# Substitutions in a minibinder against an ArpU family regulator

The target was an ArpU family phage transcriptional regulator from Alicyclobacillus, or possibly one domain of it.

Target sequence: MQLDLGLRKIDKTRTRQMVREYFRLYRYRKRLLEADLEERPAERRPLPGYEHAADPRTIRAPGYDGSRIPHLPPDIDEDPRDRERRRFCREVERAVDALPEYQAAIIRKLYMEHEPSPLHPAPTDLQVWRELYGDGWYVSERYYESQKAQAIFRLAETWGITQYVE

Starting binder sequence: SEEEYDLLIRQYDAALDTYFALEEEYGDGDYSDEEQAILDAVAEIIESLSRAINRMNRENPEWAERHRRQ

Predicted complex (target, then binder):
Amino acid sequence: MQLDLGLRKIDKTRTRQMVREYFRLYRYRKRLLEADLEERPAERRPLPGYEHAADPRTIRAPGYDGSRIPHLPPDIDEDPRDRERRRFCREVERAVDALPEYQAAIIRKLYMEHEPSPLHPAPTDLQVWRELYGDGWYVSERYYESQKAQAIFRLAETWGITQYVE
Amino acid sequence: SEEEYDLLIRQYDAALDTYFALEEEYGDGDYSDEEQAILDAVAEIIESLSRAINRMNRENPEWAERHRRQ
């Protein structure tokens, strides 16, 4: 007796929605990381531990003290949430970079290069296809739609977020 | 040459027909690893032909206009 263990069909609509939400989270976390860098100028002036060094060469010039470097590597005292956000964003970027070249180009323009706002709404498929066509991707709209769909479902599989019909 | 251009156009059209025939045969969007690899290989051919045609369109606008007229 052969049992059919239930071949599961992909729920394409729900899967596309999950991928869109994944990229919404990516853009949000990417913006938070960029804002944190801008809000971490020179943190604090050098702590007192350096001001009493026995070696005169460590004495800093008096009279001003914007001498701290505002862009010190953040990984020493990085908020654990920022570390996790950075890891997530790099994973998303690597997954997109692993797609075939045209598929990656579609995904970057469609989901990653712009933050939608009332003044700058999300790009349409027609706009993205036209931009890529102008960049040298001389392919039909039907081919674009096929490659976009494949990219979305490959990313869904990579991230384990594929949805299925019951 | 213009003959080379016409050949690229025919090869591009044939590659697209092949790609969409495979897509239909494979069940549209739920591909095995082997099926996906075949689609990717044909897509690479399509995209290589597209780049060559685009280069020739830029270098020979009269050929592009003739092709587009109908």

All structures and effects on binding described here were computed, and would need to be confirmed by experiment.

## The helix faces near target Y143 and Y138

Step 1 made the substitution I46V in binder helix 2, where isoleucine rested against target Y143. Computed binding went up sharply, and the variant became the parent, the design on which further substitutions were made. Valine still touched Y143, the backbone of binder A43 gained a hydrogen bond to that tyrosine, and binder Y19 gained packing against target S146. Removing a methyl group may have let the helices settle closer to the target.

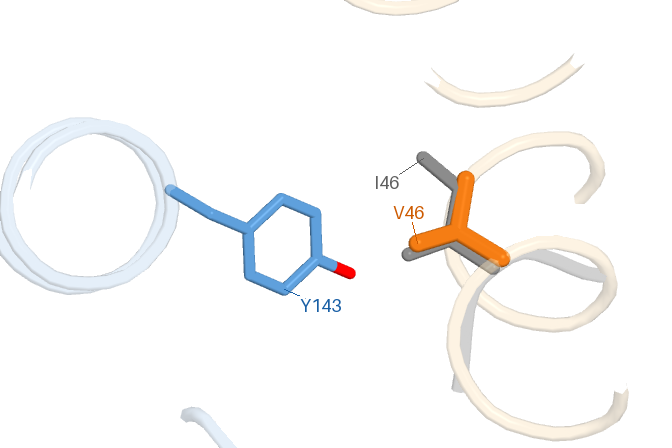
I46V beside target Y143, with the old side chain in gray, the new one in orange and the target in blue. Only one of the repeated predictions is pictured each time, with dashes for its possible hydrogen bonds; the description keeps to bonds found in a majority of the models.

Step 2 combined Y19K, D30N, L39N and D40M. Binder Y19 had touched target Y143 and hydrogen-bonded to S146, Q147 and Q150. Binder D30 lay against target I10, L39 grazed target Q150, and D40 formed a salt bridge with target R154. Predicted affinity was far lower, and the parent was kept. The variant could not be placed reliably. Loss of the tyrosine's bonds or the salt bridge could have been responsible, but no substitution was isolated.

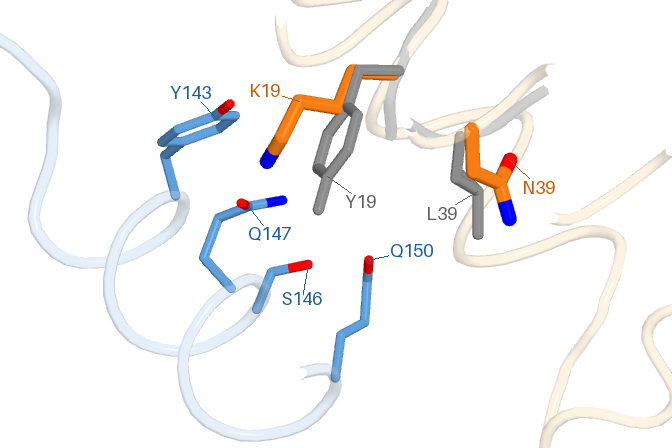
Y19K and L39N, overlaid on the parent's pose, with target Y143, S146, Q147 and Q150.

Step 3 introduced N54S in binder helix 2, where asparagine contacted target Y138. The calculation favored the substitution, and it was carried forward. Serine lay against target G136 instead, while binder Y12 gained packing with target Y138 and binder S50 lost its hydrogen bond to that residue's backbone. The benefit may have come from this local rearrangement more than from serine itself.

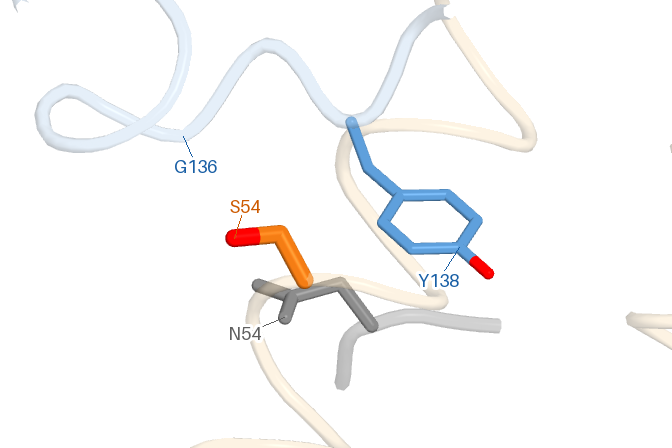
N54S with target G136 and Y138.

Step 4 tested F20L in binder helix 1, whose ring lay against target R142 and Y143. Computed binding went down steeply, so phenylalanine stayed. Leucine reached R142 but not Y143, and binder E47 lost contact with target Y102, although binder S50 regained its hydrogen bond. A broad aromatic ring probably spans this surface better than a shorter, branched side chain.

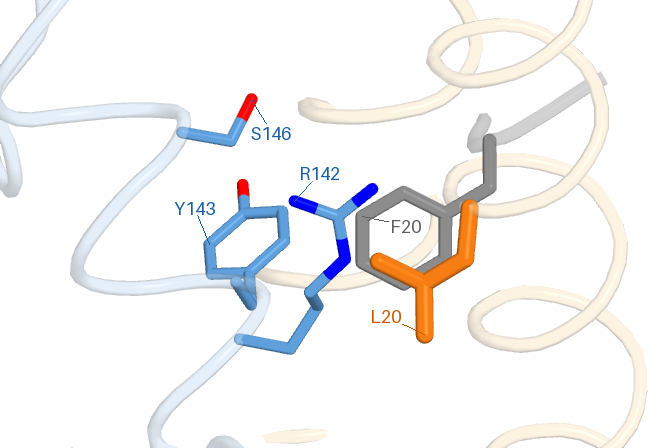
F20L with target R142, Y143 and S146.

Step 5 made L16Y, F20Y, D30S and R51K together. Binder L16 and F20 had both touched target Y143, with F20 also on target R142 and D30 on target I10. Binder R51 paired with target E101 and leaned on W137. The set was strongly disfavored by the calculation and was dropped. The binder shifted position, and none of the new residues held a stable contact. Crowding by tyrosine at position 16 was one possible cause, though it was not tested alone.

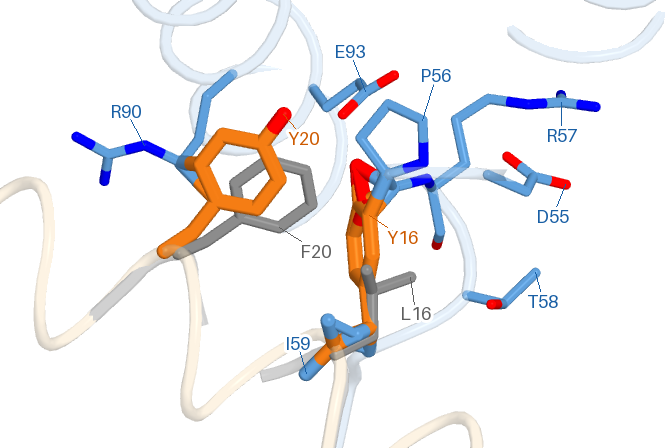
L16Y and F20Y, with the parent overlaid on the variant's pose, near target D55 to I59, R90 and E93.

Step 6 combined Y12H, L16E and Y19N in helix 1 with S50G in helix 2. Binder Y12 and S50 had contacted target Y138, while L16 and Y19 touched target Y143, and Y19 also bonded to target S146, Q147 and Q150. The combination was predicted to improve binding and became the parent.

Binder H12 and N19 preserved the hydrogen bonds of the tyrosines they replaced, and G50 made only marginal contact. Binder E16 stayed against target Y143 and added hydrogen bonds to the side chain and backbone of S140. Elsewhere, binder I9, F20 and E23 gained contacts, while D28 and Y31 in the binder's loop lost some. Glutamate plausibly suited its site by offering both a nonpolar stem and a hydrogen-bonding tip, but the credit belonged to the set as a whole.

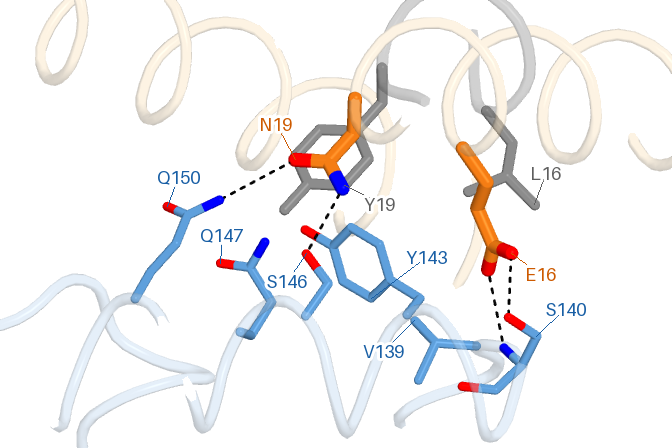
Y19N and L16E with target V139, S140, Y143, S146, Q147 and Q150.

## The target's G136–S140 loop and the adjoining helix

Step 7 shortened a helix 2 side chain that touched target Y138, through I53V. Predicted affinity was about the same, and the parent was retained. Valine kept the contact, suggesting that the extra methyl group was dispensable. Binder D28 recovered a backbone hydrogen bond to target K12, while N19 lost its bond to target Q147.

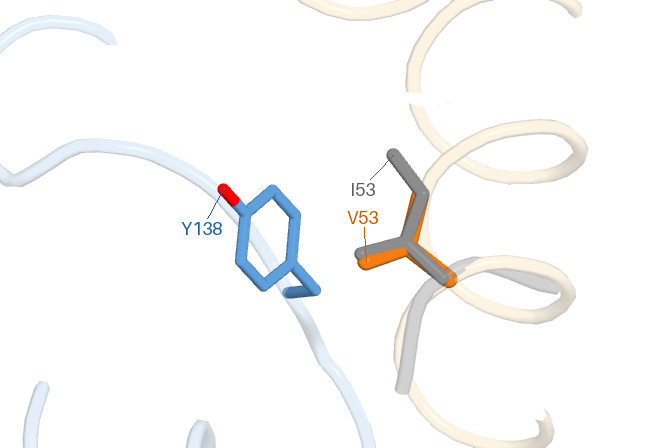
I53V beside target Y138.

In step 8, H12F replaced the binder histidine that lay against target Y138 and bonded to its backbone. The calculation had no clear preference, and histidine stayed. Phenylalanine contacted target Y138 and V139 without the hydrogen bond. Binder I9 lost its contact with Y138, and binder N19 its bonds to target Q147 and Q150. Broader ring packing may have offset these losses.

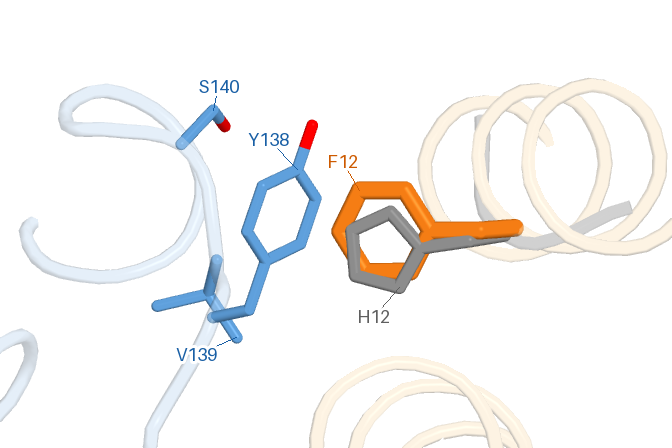
H12F with target Y138, V139 and S140.

Step 9 restored the starting residue with S54N, where serine touched target G136. Computed binding was essentially unchanged, and the parent kept serine. Asparagine now also rested on G136, rather than on target Y138. The earlier advantage of serine therefore seemed to depend on its surroundings, which step 6 had altered.

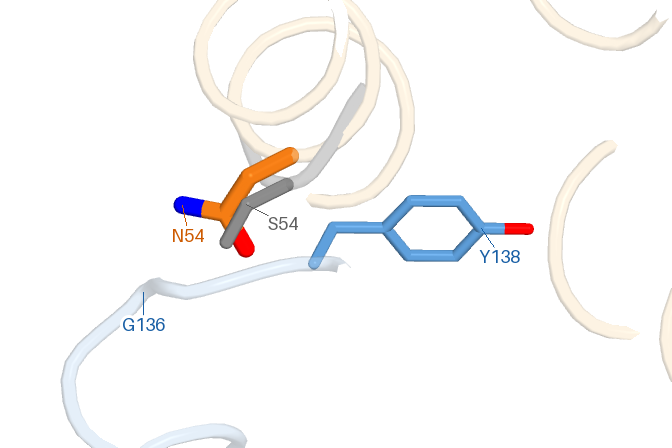
S54N with target G136 and Y138.

Step 10 placed a charge in helix 1 with N19E. The asparagine had touched target Y143 and bonded to S146, Q147 and Q150. Predicted affinity held level, and the substitution was not adopted. Glutamate kept these contacts except the bond to S146, which also lost its contact with binder F20, while the backbone of binder A43 bonded to target Y143. The target's glutamines could apparently partner either an amide or a carboxylate.

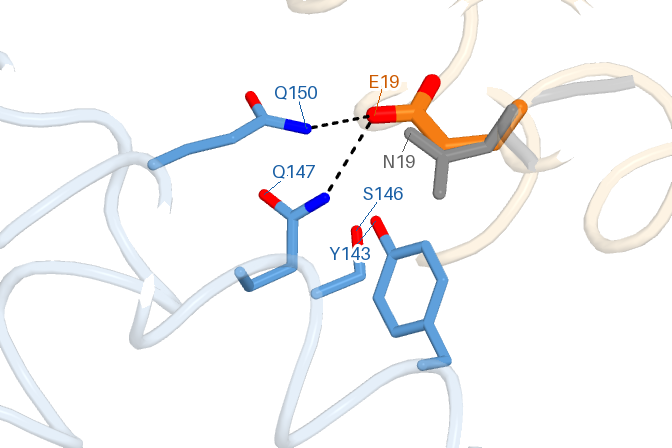
N19E with target Y143, S146, Q147 and Q150.

Step 11 made R58V farther along helix 2, where arginine had no lasting contact with the target. There was little predicted effect on binding, and arginine remained. Valine did not engage the target either, consistent with a position outside the interface, although binder N19 lost its bond to target Q147.

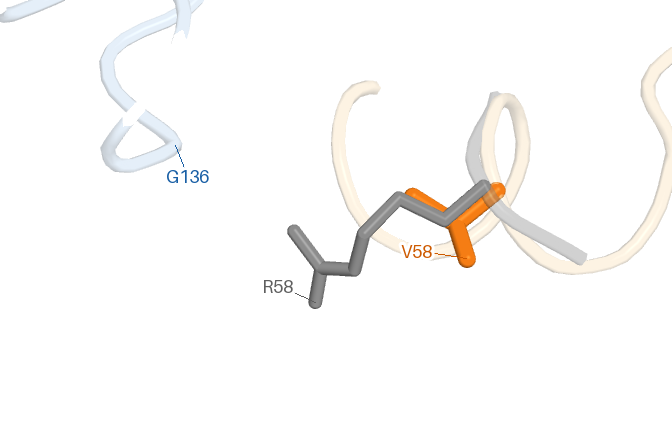
R58V shown with target G136.

Step 12 introduced G50D, where the binder's glycine only brushed target G136 and Y138. It was predicted to impair binding and was discarded. Aspartate made only glancing contact with target G136 to V139. Binder I9 and H12 lost their packing against target Y138, and binder E47 left target Y102 and sat near the like-charged E101. New contacts from binder H12 to target V139 and from D40 to target P100 evidently did not compensate. A carboxylate with no partner may have disturbed the fit along the loop.

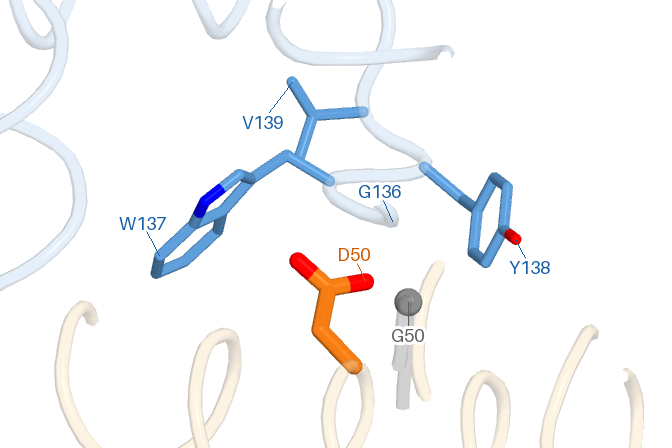
G50D with target G136, W137, Y138 and V139.

Step 13 tested E16P in helix 1, at the glutamate that bonded to target S140 and lay against Y143. Predicted affinity was much lower, and the parent stood. No dependable bound arrangement emerged. Proline cannot make the glutamate's hydrogen bonds and lacks the backbone NH that a helix uses, so it probably disrupted both the contact and the helix carrying it.

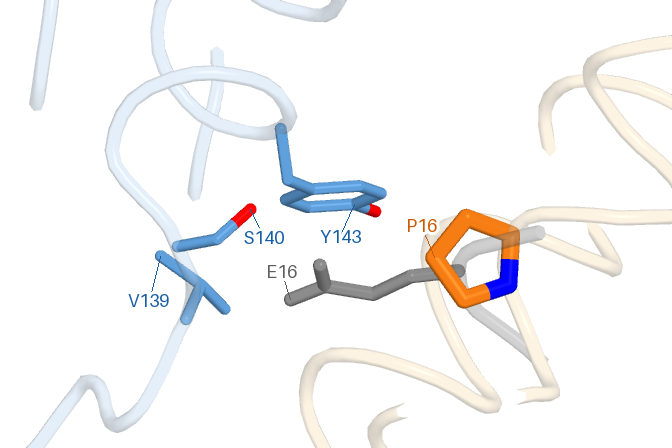
E16P, overlaid on the parent's pose, with target V139, S140 and Y143.

Step 14 returned to the binder's unengaged R58 with R58N. Computed binding stayed about level, and the parent was unchanged. Like arginine and valine, asparagine found no stable partner, again suggesting that this side chain contributed little.

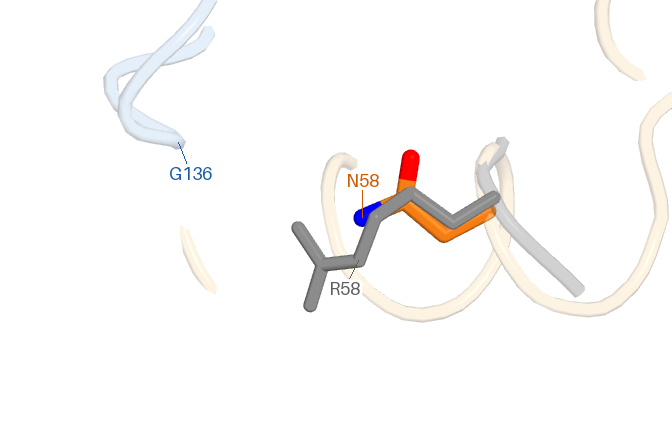
R58N shown with target G136.

## Contacts around target W137, S146 and R154

Step 15 examined R51K alone. In this parent, the helix 2 arginine only skimmed target D135, G136 and W137. The substitution was neither favored nor disfavored by the calculation and was not kept. Lysine formed a salt bridge with target E101 and lay against W137. These added contacts did not explain the neutral result, though exposed ion pairs often yield little net energy.

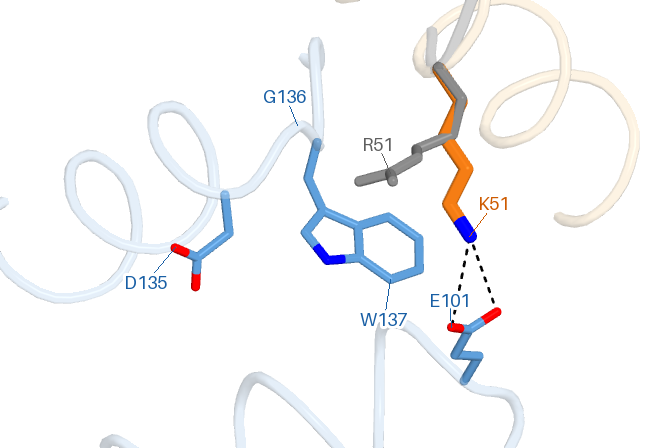
R51K with target E101, D135, G136 and W137.

Step 16 isolated F20Y, at the binder ring that contacted target R142, Y143 and S146. Predicted affinity was comparable to the parent's, and phenylalanine was retained. Tyrosine stayed against target R142 and Y143 and hydrogen-bonded to S140 and the Y143 backbone. Taken with the leucine result, this suggested that the ring mattered and the hydroxyl added little.

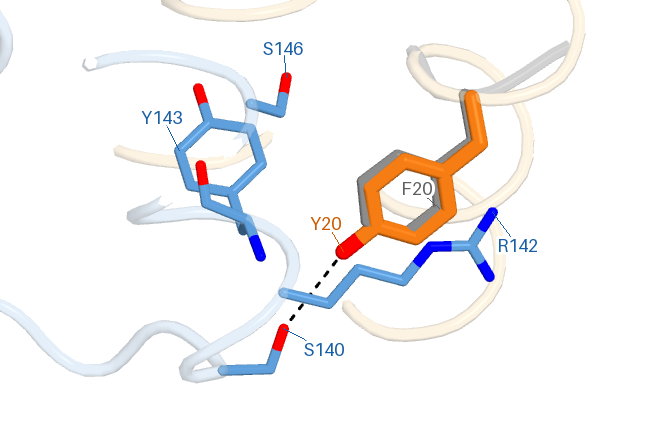
F20Y with target S140, R142, Y143 and S146.

Step 17 made E23D in helix 1, where glutamate bonded to target S146 and Q150. Computed binding hardly moved, and glutamate stayed. The shorter aspartate bonded only to S146, while binder Y31 came into contact with target Q150, perhaps making up the difference.

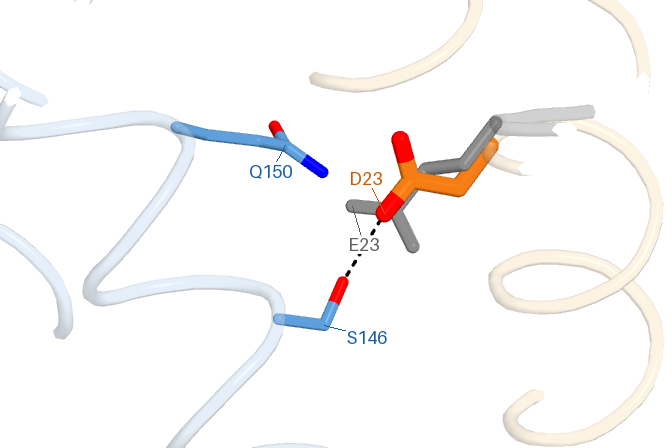
E23D with target S146 and Q150.

Step 18 joined F20Y and E23D, both at positions contacting target S146, with D40N and E47D in helix 2. Binder D40 had paired with target R154, and E47 had touched target Y102, W137 and Y143, hydrogen-bonding to the last. Computed binding went down, and the set was rejected.

Binder Y20 remained well engaged, but D23 scarcely reached the target and Q36 lost its bond to target Q150. Binder N40 touched target P100 in place of the salt bridge, and D47 kept only target W137. Binder Y31 and R51 gained some packing. Because F20Y and E23D were each neutral alone, the helix 2 substitutions were the likelier cause, although a combined effect could not be excluded.

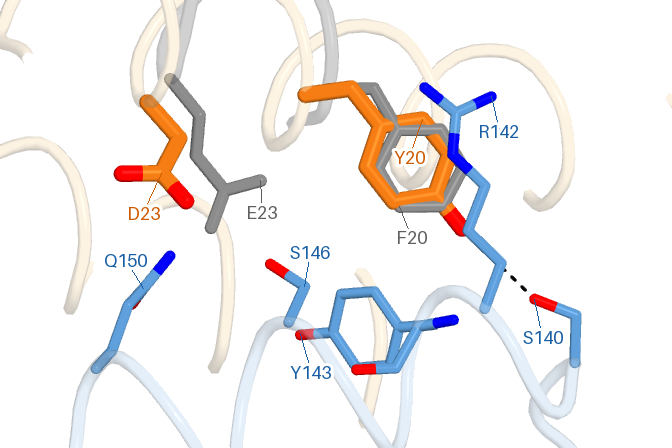
F20Y and E23D with target S140, R142, Y143, S146 and Q150.

Step 19 combined F20L, D40T, E47K and R51E. Binder F20 and E47 had both contacted target Y143 and its surroundings, D40 paired with target R154, and R51 lay loosely near target W137. The calculation heavily disfavored the variant, and the parent was kept. No reliable placement was obtained. F20L had been damaging alone in an earlier parent, and removing the salt bridge and reversing the charges at 47 and 51 may have added to the loss.

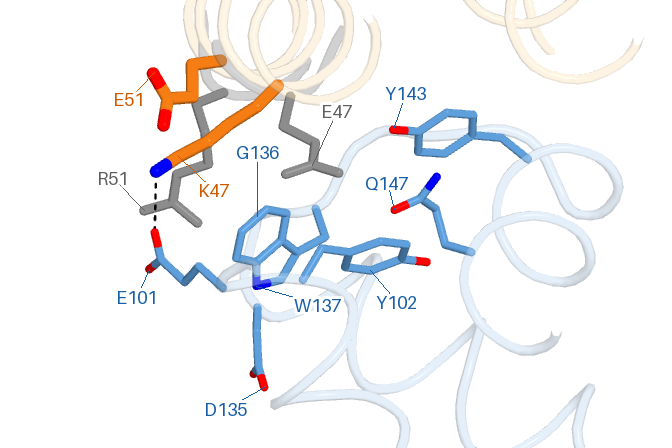
E47K and R51E, overlaid on the parent's pose, with target E101, Y102, W137 and Y143 among the residues drawn.

## The whole interface

The best design was the parent established in step 6, carrying Y12H, L16E, Y19N, I46V, S50G and N54S. Its predicted affinity was far higher than that of the starting binder, and its interface was modelled with confidence.

Final binder sequence: SEEEYDLLIRQHDAAEDTNFALEEEYGDGDYSDEEQAILDAVAEIVESLGRAISRMNRENPEWAERHRRQ

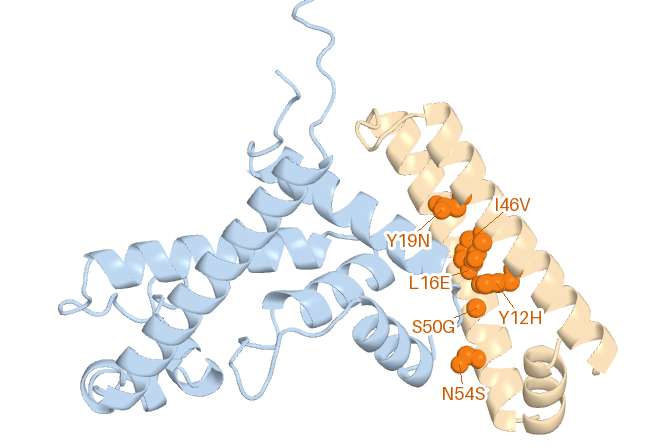
The final complex, with the target in pale blue, the binder in pale orange and side chains that differ from the start as orange spheres.

The predictions favored a binder that surrounds target Y143 using positions 16, 19, 20, 46 and 47. The clearest preferences were for valine over isoleucine at 46 and for an aromatic ring at 20. Glutamate at 16, reaching target S140, was favored as part of a group. Facing target S146, Q147 and Q150, hydrogen-bonding side chains served, with asparagine or glutamate at 19 and either acid at 23. Combined substitutions gave weaker support for keeping binder E47 against the target's aromatic residues and binder D40 opposite target R154.

Along the target's Y138 loop, the calculations accepted a ring at binder position 12, glycine at 50, isoleucine or valine at 53 and a small polar residue at 54. Position 51 took either arginine or lysine, and 58 was indifferent to the residues tried. The predictions argued against proline at 16, leucine at 20, aspartate at 50, and combinations that replaced binder D40 along with other established polar contacts.